Editing a nanobody against a bacterial PASTA domain-containing protein

Target, the PASTA domain-containing protein: MKVTVNKTEIEIFQGATVGDAIRAYYSFHGQRVPSPLPEAEDAYGNRVAHDGALTEGSRLTVNVSFPD

Starting nanobody, numbered sequentially along its chain: EVQLLESGGGLVQPGGSLRLSCAASGFTSSNFIPSWVRQAPGKGPEWVSGINGRGGRIYYADSVQGRFTISRDNSKNTLYLQMNSLRAEDTAVYYCARFRVRPKGESSSDDGSGSRGQGTLVTVSS

Modelled complex:
Amino acid sequence: MKVTVNKTEIEIFQGATVGDAIRAYYSFHGQRVPSPLPEAEDAYGNRVAHDGALTEGSRLTVNVSFPD
Amino acid sequence: EVQLLESGGGLVQPGGSLRLSCAASGFTSSNFIPSWVRQAPGKGPEWVSGINGRGGRIYYADSVQGRFTISRDNSKNTLYLQMNSLRAEDTAVYYCARFRVRPKGESSSDDGSGSRGQGTLVTVSS
């Protein structure tokens, strides 16, 4: 299943949640996963729950910054 | 072509320990996060732990923090999960997986591979 977090494409397991995509985004960037997770928005700007299910092609935005 | 082969599961009493192994090619690529995912009966899959291929940063789910240790042996292309202080709620099929990440421009070197192996069953029961 392919999803996008802040324009980064992540291929992740079926049944993953919004929180899993955020955790993978942090982990790829070599950052400690925060607790609590930052808020996420869908492609329409709606806040989405961390335990919400992902679908193929989900696009998420999280308000974080770290070096690339 | 790419194979993920999990082993080491079994029946263990609460408080016991097991070590899972996963043999796979490609764990050294910086675009992957080698990981363990588990699925308990009647539940959705849970990302248990992962190790970043770029800098070795380790992730653990809160449910296993302090009890499980992920490691890898690059000379053997093997990912390990040491599970200690096992509980009944750890009962699941455990899968080795690798998450592919593409921050910019596509790498085509591994688009066709599956994302997990067949799994190894861990049963924690008295």

Every structure and binding outcome here comes from prediction, and none has been measured.

1. Problem: The starting nanobody is the first reference. What does Phe99Leu in its CDR3 do? Solution: The predicted effect is positive, and this design becomes the reference. Phe99 lies against target Ile12 and Phe13, whereas leucine keeps only Ile12, and binder Pro103 loses its packing with target Phe28. The smaller side chain may fit more comfortably, but the contacts alone do not explain the gain.

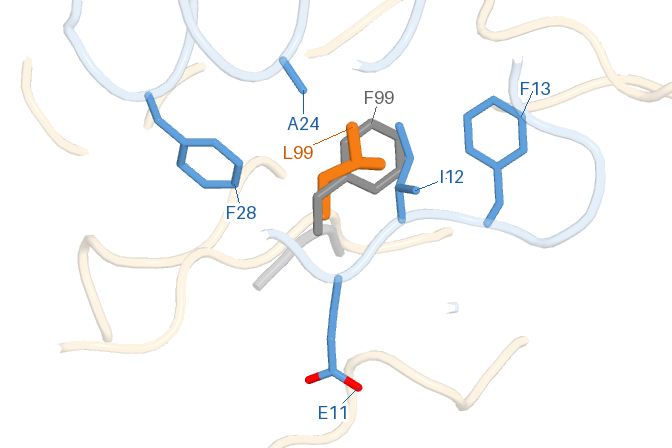
Phe99Leu, with the old side chain gray, the new one orange, and target residues including Ile12, Phe13 and Phe28 blue. The close-ups each come from a single predicted structure, whose polar contacts are dashed; a bond that most other predictions lack is treated as absent in the text.

2. Problem: How do the binder edits Tyr59Phe, Arg100Gln and Arg102Ser fare together? Solution: Their predicted effect is negative. Phe59 still meets target Arg23, and positions 100 and 102 keep their backbone hydrogen bonds to target Glu11 and Glu9. The arginines' salt bridges to those glutamates disappear, a plausible cause, although no edit is tested separately.

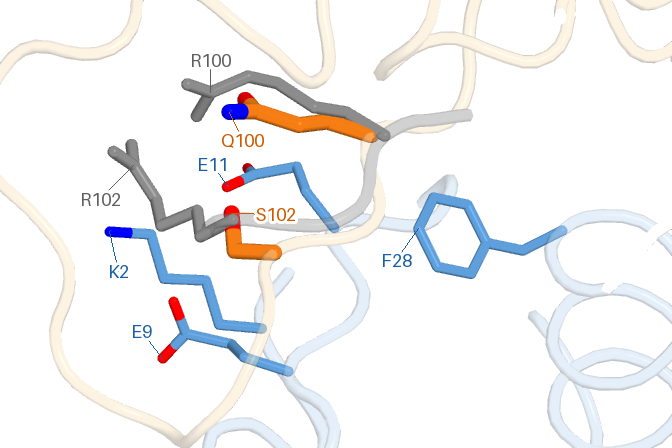
Arg102Ser and Arg100Gln with target Lys2, Glu9, Glu11 and Phe28.

3. Problem: What follows from Arg57Asp in CDR2? Solution: The predicted effect is negative. Arg57 hydrogen-bonds to the backbone of target Gly30 and lies along Gly30, Gln31 and Arg32. Aspartate removes a like-charge pairing with target Arg32 but retains only the packing on Gly30. Reach and hydrogen bonding seem to matter more here than charge.

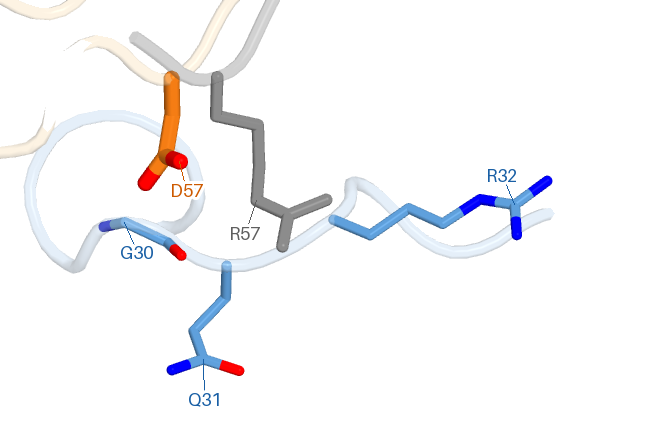
Arg57Asp with target Gly30, Gln31 and Arg32.

4. Problem: Suppose the binder takes Asn31Gly, Val101Leu and Arg102Asn. What happens? Solution: The predicted effect is strongly negative. In the reference, Asn31 grazes target Phe28, Val101 rests against it, and Arg102 forms salt bridges with target Glu9 and Glu11. The edited binder cannot be placed reliably, so crowding at 101 and lost charge at 102 are only possible explanations.

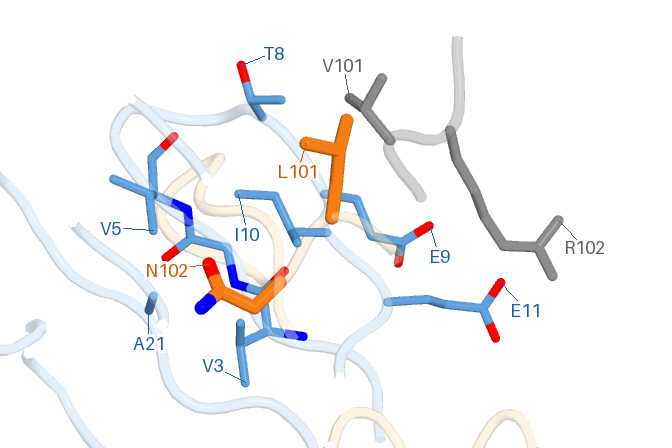
Val101Leu and Arg102Asn laid onto the reference pose, with target residues including Glu9, Ile10 and Glu11.

5. Problem: What comes of Ile33Gln in CDR1 with Arg100Phe and Ser113Ile in CDR3? Solution: This design has a strongly negative predicted effect and no dependable bound arrangement. In the reference, Ile33 sits against target Ser27 and Phe28, while target Glu11 takes a salt bridge from Arg100 and a hydrogen bond from Ser113. Phenylalanine and isoleucine side chains can supply neither, though any of the edits could be responsible.

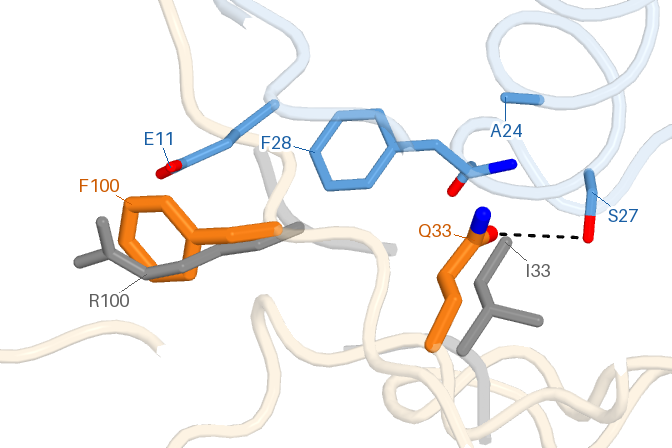
Ile33Gln and Arg100Phe with target Glu11, Ala24, Ser27 and Phe28.

6. Problem: How does Arg54Val in CDR2 compare with the reference? Solution: The predicted effect is neutral, and the edit is not kept. Arg54 only brushes target Phe28, and valine makes no lasting contact, which suggests that this marginal touch contributes little.

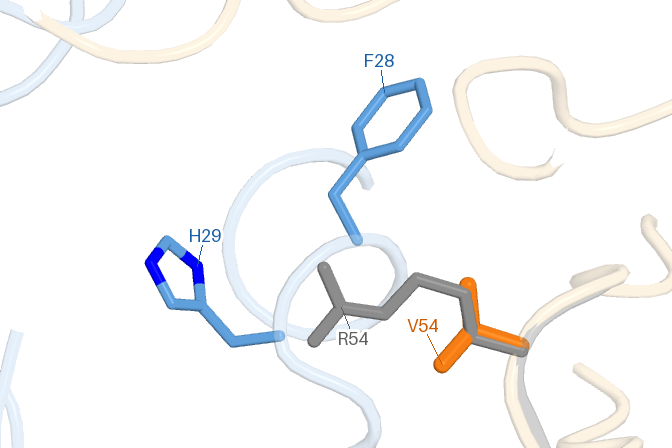
Arg54Val with target Phe28 and His29.

7. Problem: What does Ile33Tyr do in CDR1? Solution: Its predicted effect is strongly negative. Isoleucine nestles against Ser27 and Phe28 on the target's helix, and with tyrosine no trustworthy complex emerges. Because this edit stands alone, it marks position 33 as sensitive, probably because the space suits a compact hydrophobic side chain.

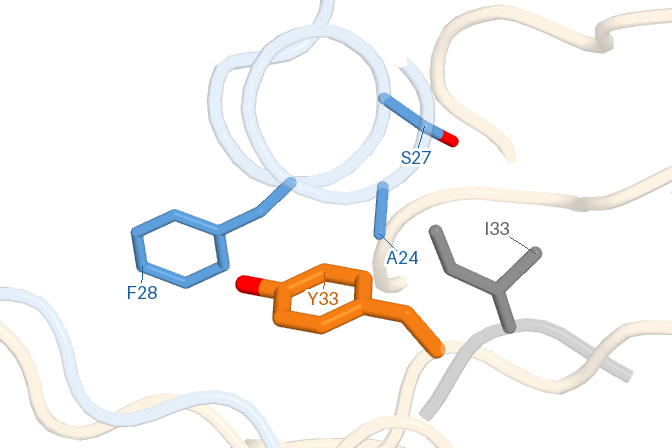
Ile33Tyr with target Ala24, Ser27 and Phe28.

8. Problem: What is the outcome of Ser113Tyr in CDR3? Solution: The predicted effect is negative. Serine both touches and hydrogen-bonds to target Glu11. Tyrosine keeps the touch without the bond, and binder Arg102 gains packing against Glu11. The extra packing apparently cannot replace a small, well-placed hydroxyl.

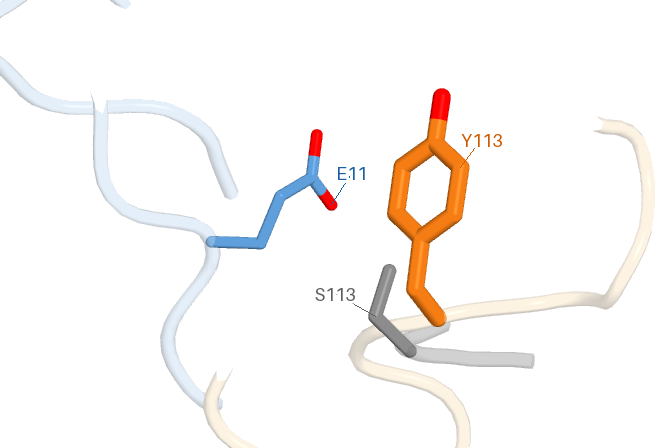
Ser113Tyr with target Glu11.

9. Problem: How does the binder respond to Phe32Trp, Tyr59Arg and Arg100Tyr? Solution: The predicted effect is strongly negative, leaving its placement uncertain. In the reference, Phe32 has no stable partner, Tyr59 leans on target Arg23, and Arg100 pairs with target Glu11. An arginine at 59 could repel Arg23, and tyrosine at 100 cannot form a salt bridge, but these possibilities are not separated.

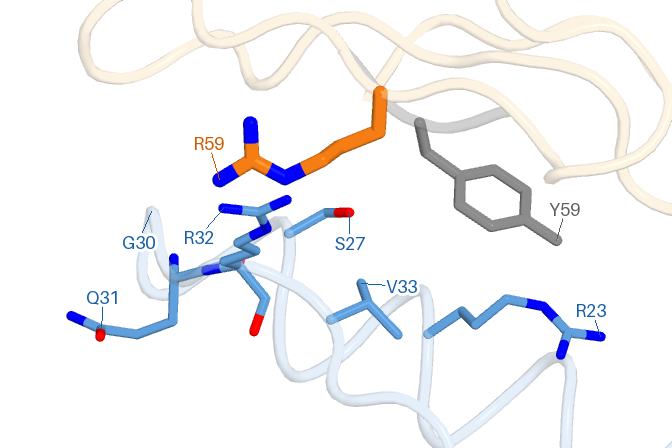
Tyr59Arg with target residues including Arg23, Arg32 and Val33.

10. Problem: What results from combining Ile33His, Arg57Tyr and Tyr59Trp in the binder? Solution: Together they have a negative predicted effect. His33 keeps the packing on target Ser27 and Phe28 and adds a hydrogen bond to Ser27. Tyr57 lies against target Arg32 and Val33, bonding to the backbone of Val33 instead of Gly30. Trp59 reaches target Val33 as well as Arg23, and binder Trp47 gains target Asp20. These contacts do not explain the decline, and they show that new contacts need not mean improvement.

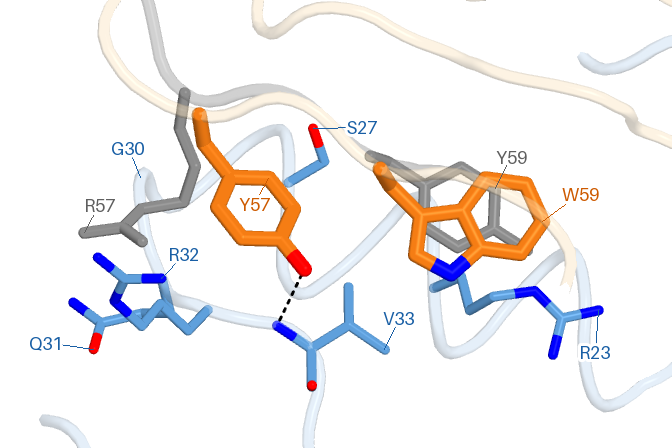
Arg57Tyr and Tyr59Trp with target residues including Arg23, Gly30, Arg32 and Val33.

11. Problem: What do Phe32Arg and Ile33Trp do in CDR1? Solution: The predicted effect is strongly negative, with no reliable docking. Phe32 has no steady contact to lose, whereas Ile33 fits against target Ser27 and Phe28. Excess bulk at 33 would agree with design 7, although the new arginine may contribute.

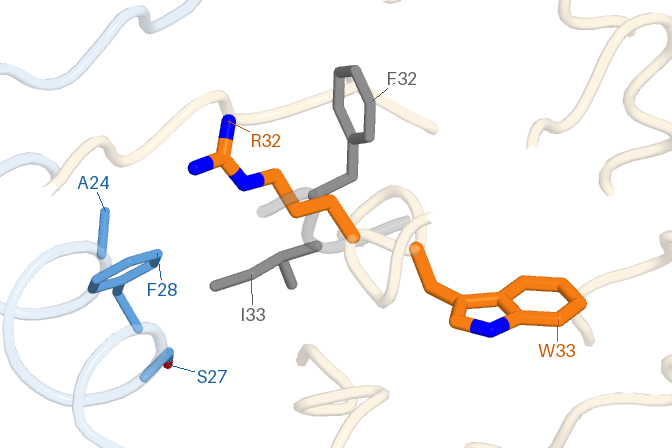
Ile33Trp and Phe32Arg with target Ala24, Ser27 and Phe28.

12. Problem: How does Asn31Arg in CDR1 fare alongside Ser107Pro and Ser109Asp in CDR3? Solution: The predicted effect is negative. Position 31 loses its faint touch on target Phe28, while 107 and 109 have no consistent target contact before or after. The contacts explain little; altered loop shape is one possibility.

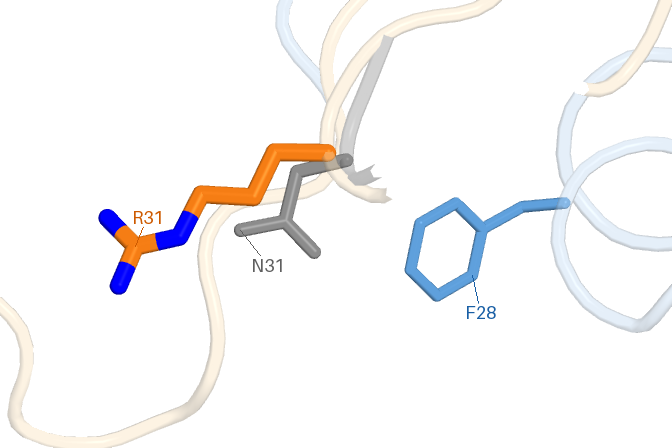
Asn31Arg with target Phe28.

13. Problem: What happens with Val101Ala, Arg102Lys and Lys104Glu in CDR3? Solution: The predicted effect is positive, and all three edits enter the reference. Ala101 still meets target Phe28. Lys102 keeps the backbone hydrogen bond and salt bridge with target Glu9, while shedding the bridge to Glu11 and the close approach to like-charged target Lys2. Position 104, previously unengaged, now makes a backbone hydrogen bond with target Lys7, packs against it, and forms a salt bridge with target Arg59. This extended pairing may explain the gain, but no edit is isolated.

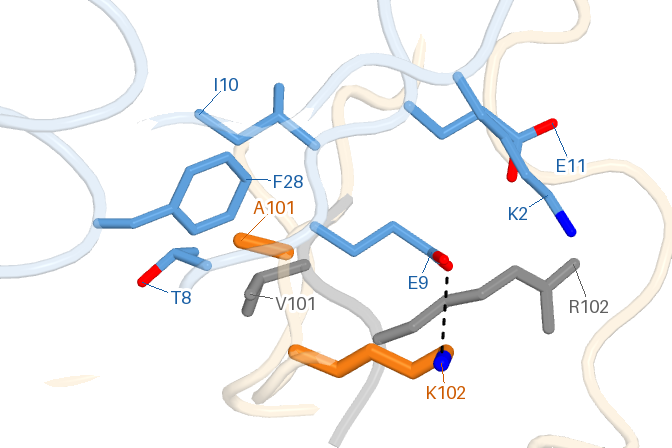
Arg102Lys and Val101Ala with target residues including Lys2, Glu9, Glu11 and Phe28.

14. Problem: What does Gly114Ala do in CDR3? Solution: It has a negative predicted effect. Glycine just skims target Glu11, whereas alanine presses against it. A methyl group offers little to a charged residue, but this contact does not clearly account for the loss.

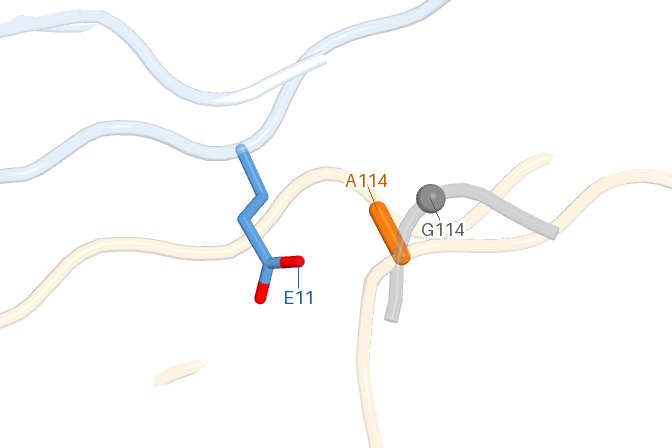
Gly114Ala with target Glu11.

15. Problem: What follows from Asp111Ser in CDR3? Solution: The predicted effect is negative. Neither aspartate nor serine holds a contact with the target, so the contacts leave this result unexplained.

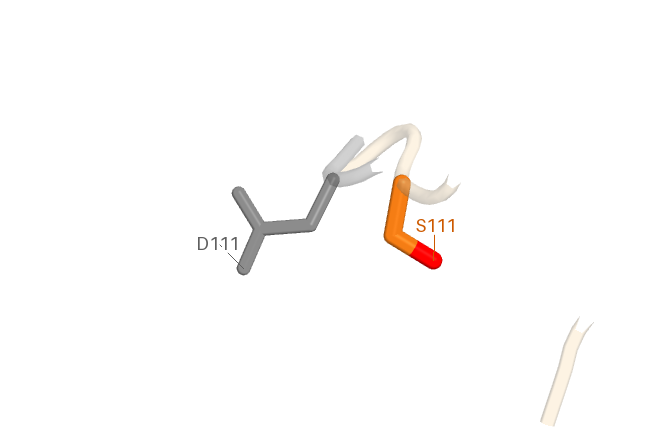
Asp111Ser, with no target residue near enough to draw.

16. Problem: How does Ser30Arg in CDR1 compare with the reference? Solution: The predicted effect is neutral, so serine stays. Serine has no regular target partner, and the longer arginine merely grazes target Phe28, apparently too lightly to matter.

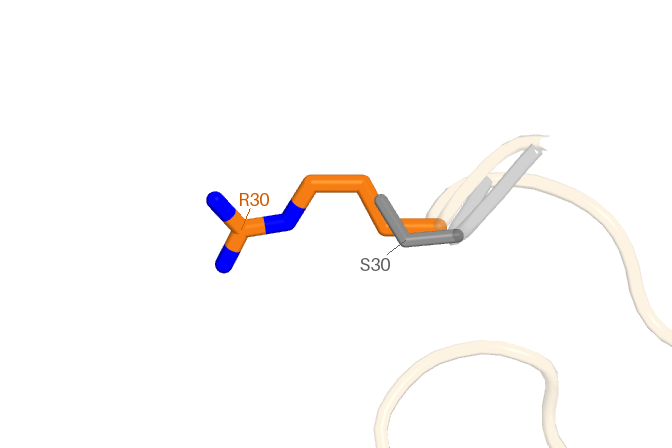
Ser30Arg, with no target residue near enough to draw.

17. Problem: What comes of pairing Asn31Arg with Phe32Asp in CDR1? Solution: The predicted effect is positive, and both edits join the reference. Position 31 brushes target Phe28 before and after, position 32 remains unengaged, and binder Arg100 loses its salt bridge to target Glu11. None of this explains the gain. Asn31Arg also appears in the unfavorable design 12, and neither edit can be credited alone.

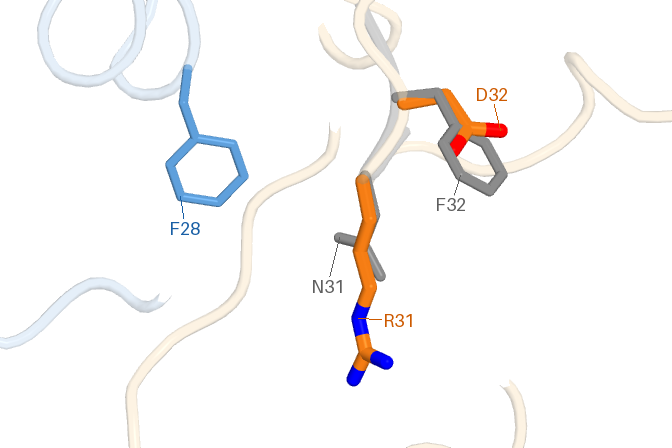
Asn31Arg and Phe32Asp with target Phe28.

18. Problem: What does Pro103Glu do in CDR3? Solution: The predicted effect is strongly negative. Proline lightly touches target Lys7, while glutamate hydrogen-bonds to target Thr8 and His29. Meanwhile, binder Asp110 comes near like-charged target Glu11, and binder Ile33 loses its packing on target Ser27. These wider changes suggest that proline's rigid ring maintains a loop shape on which the interface depends.

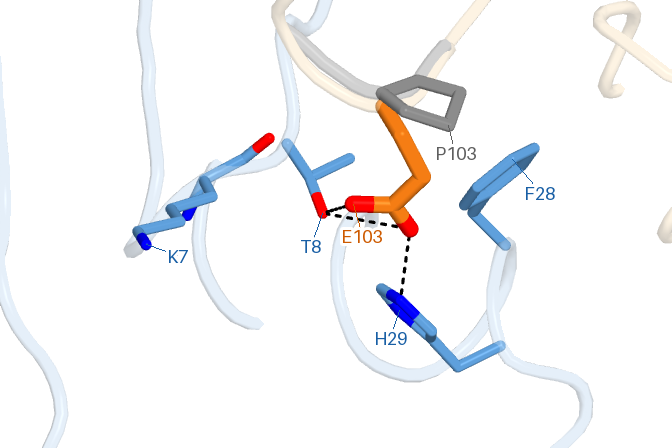
Pro103Glu with target Lys7, Thr8, Phe28 and His29.

19. Problem: How do Asp111Gly and Gly114Ala fare together in CDR3? Solution: Their predicted effect is neutral, and the reference stands. Position 111 loses a slight touch on target Lys2. Position 114 trades a backbone hydrogen bond to target Glu11 for packing on Glu11 and Ile12. Since Gly114Ala alone is unfavorable in design 14, its effect seems to depend on context, whether the accompanying glycine or the changed reference.

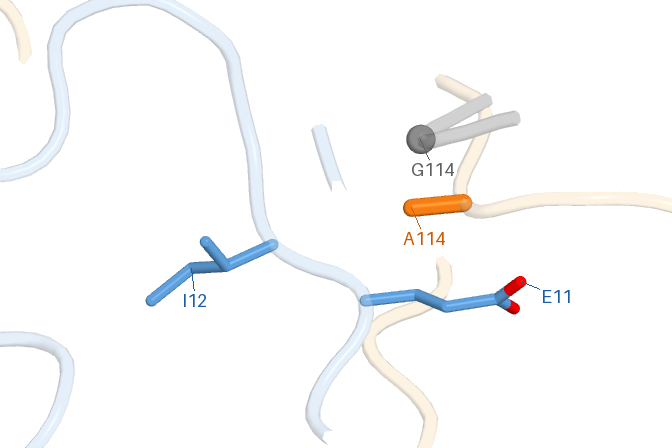
Gly114Ala with target Glu11 and Ile12.

The best overall is design 17, which carries Asn31Arg, Phe32Asp, Phe99Leu, Val101Ala, Arg102Lys and Lys104Glu. Relative to the start, the predicted effect is strongly positive, and the interface is modelled with confidence.

Final nanobody: EVQLLESGGGLVQPGGSLRLSCAASGFTSSRDIPSWVRQAPGKGPEWVSGINGRGGRIYYADSVQGRFTISRDNSKNTLYLQMNSLRAEDTAVYYCARLRAKPEGESSSDDGSGSRGQGTLVTVSS

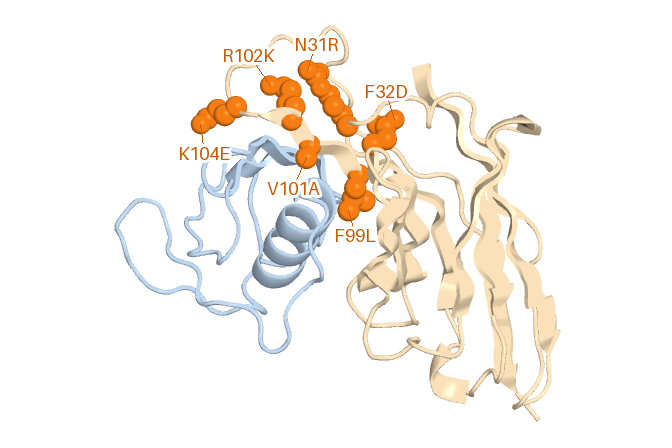
The whole final complex, with the target pale blue, the binder pale orange, and side chains that differ from the start as orange spheres.

Against this target, the predictions favor a CDR3 that pairs along the target's strand, with binder Arg100, Lys102 and Glu104 making backbone hydrogen bonds to target Glu11, Glu9 and Lys7, respectively. They favor leucine over phenylalanine at binder position 99, against target Ile12 and Phe13. As a set, they also favor a small side chain at 101 by target Phe28, a positive one at 102 by target Glu9, and a negative one at 104 by target Arg59. Every design replacing binder Arg100 does worse, though always with other edits, and the best design lacks its salt bridge.

Around the target's helix and the following loop, the predictions favor compact, hydrophobic binder Ile33 and long, hydrogen-bonding Arg57. Binder Tyr59 covers target Arg23 and Val33, and binder Asn52 bonds to the backbone of target Ser27 and Phe28. Framework residues Val37, Pro45 and Trp47 gather around target Phe13, although, like Asn52, they are untested.

The clearest things to avoid in the binder, by these predictions, are a large aromatic residue at 33 and glutamate in place of Pro103. Aspartate at 57, serine at 111 and tyrosine at 113 are also disfavored, and alanine at 114 shows no advantage over glycine. The edits tried at binder positions 30 and 54 make little predicted difference.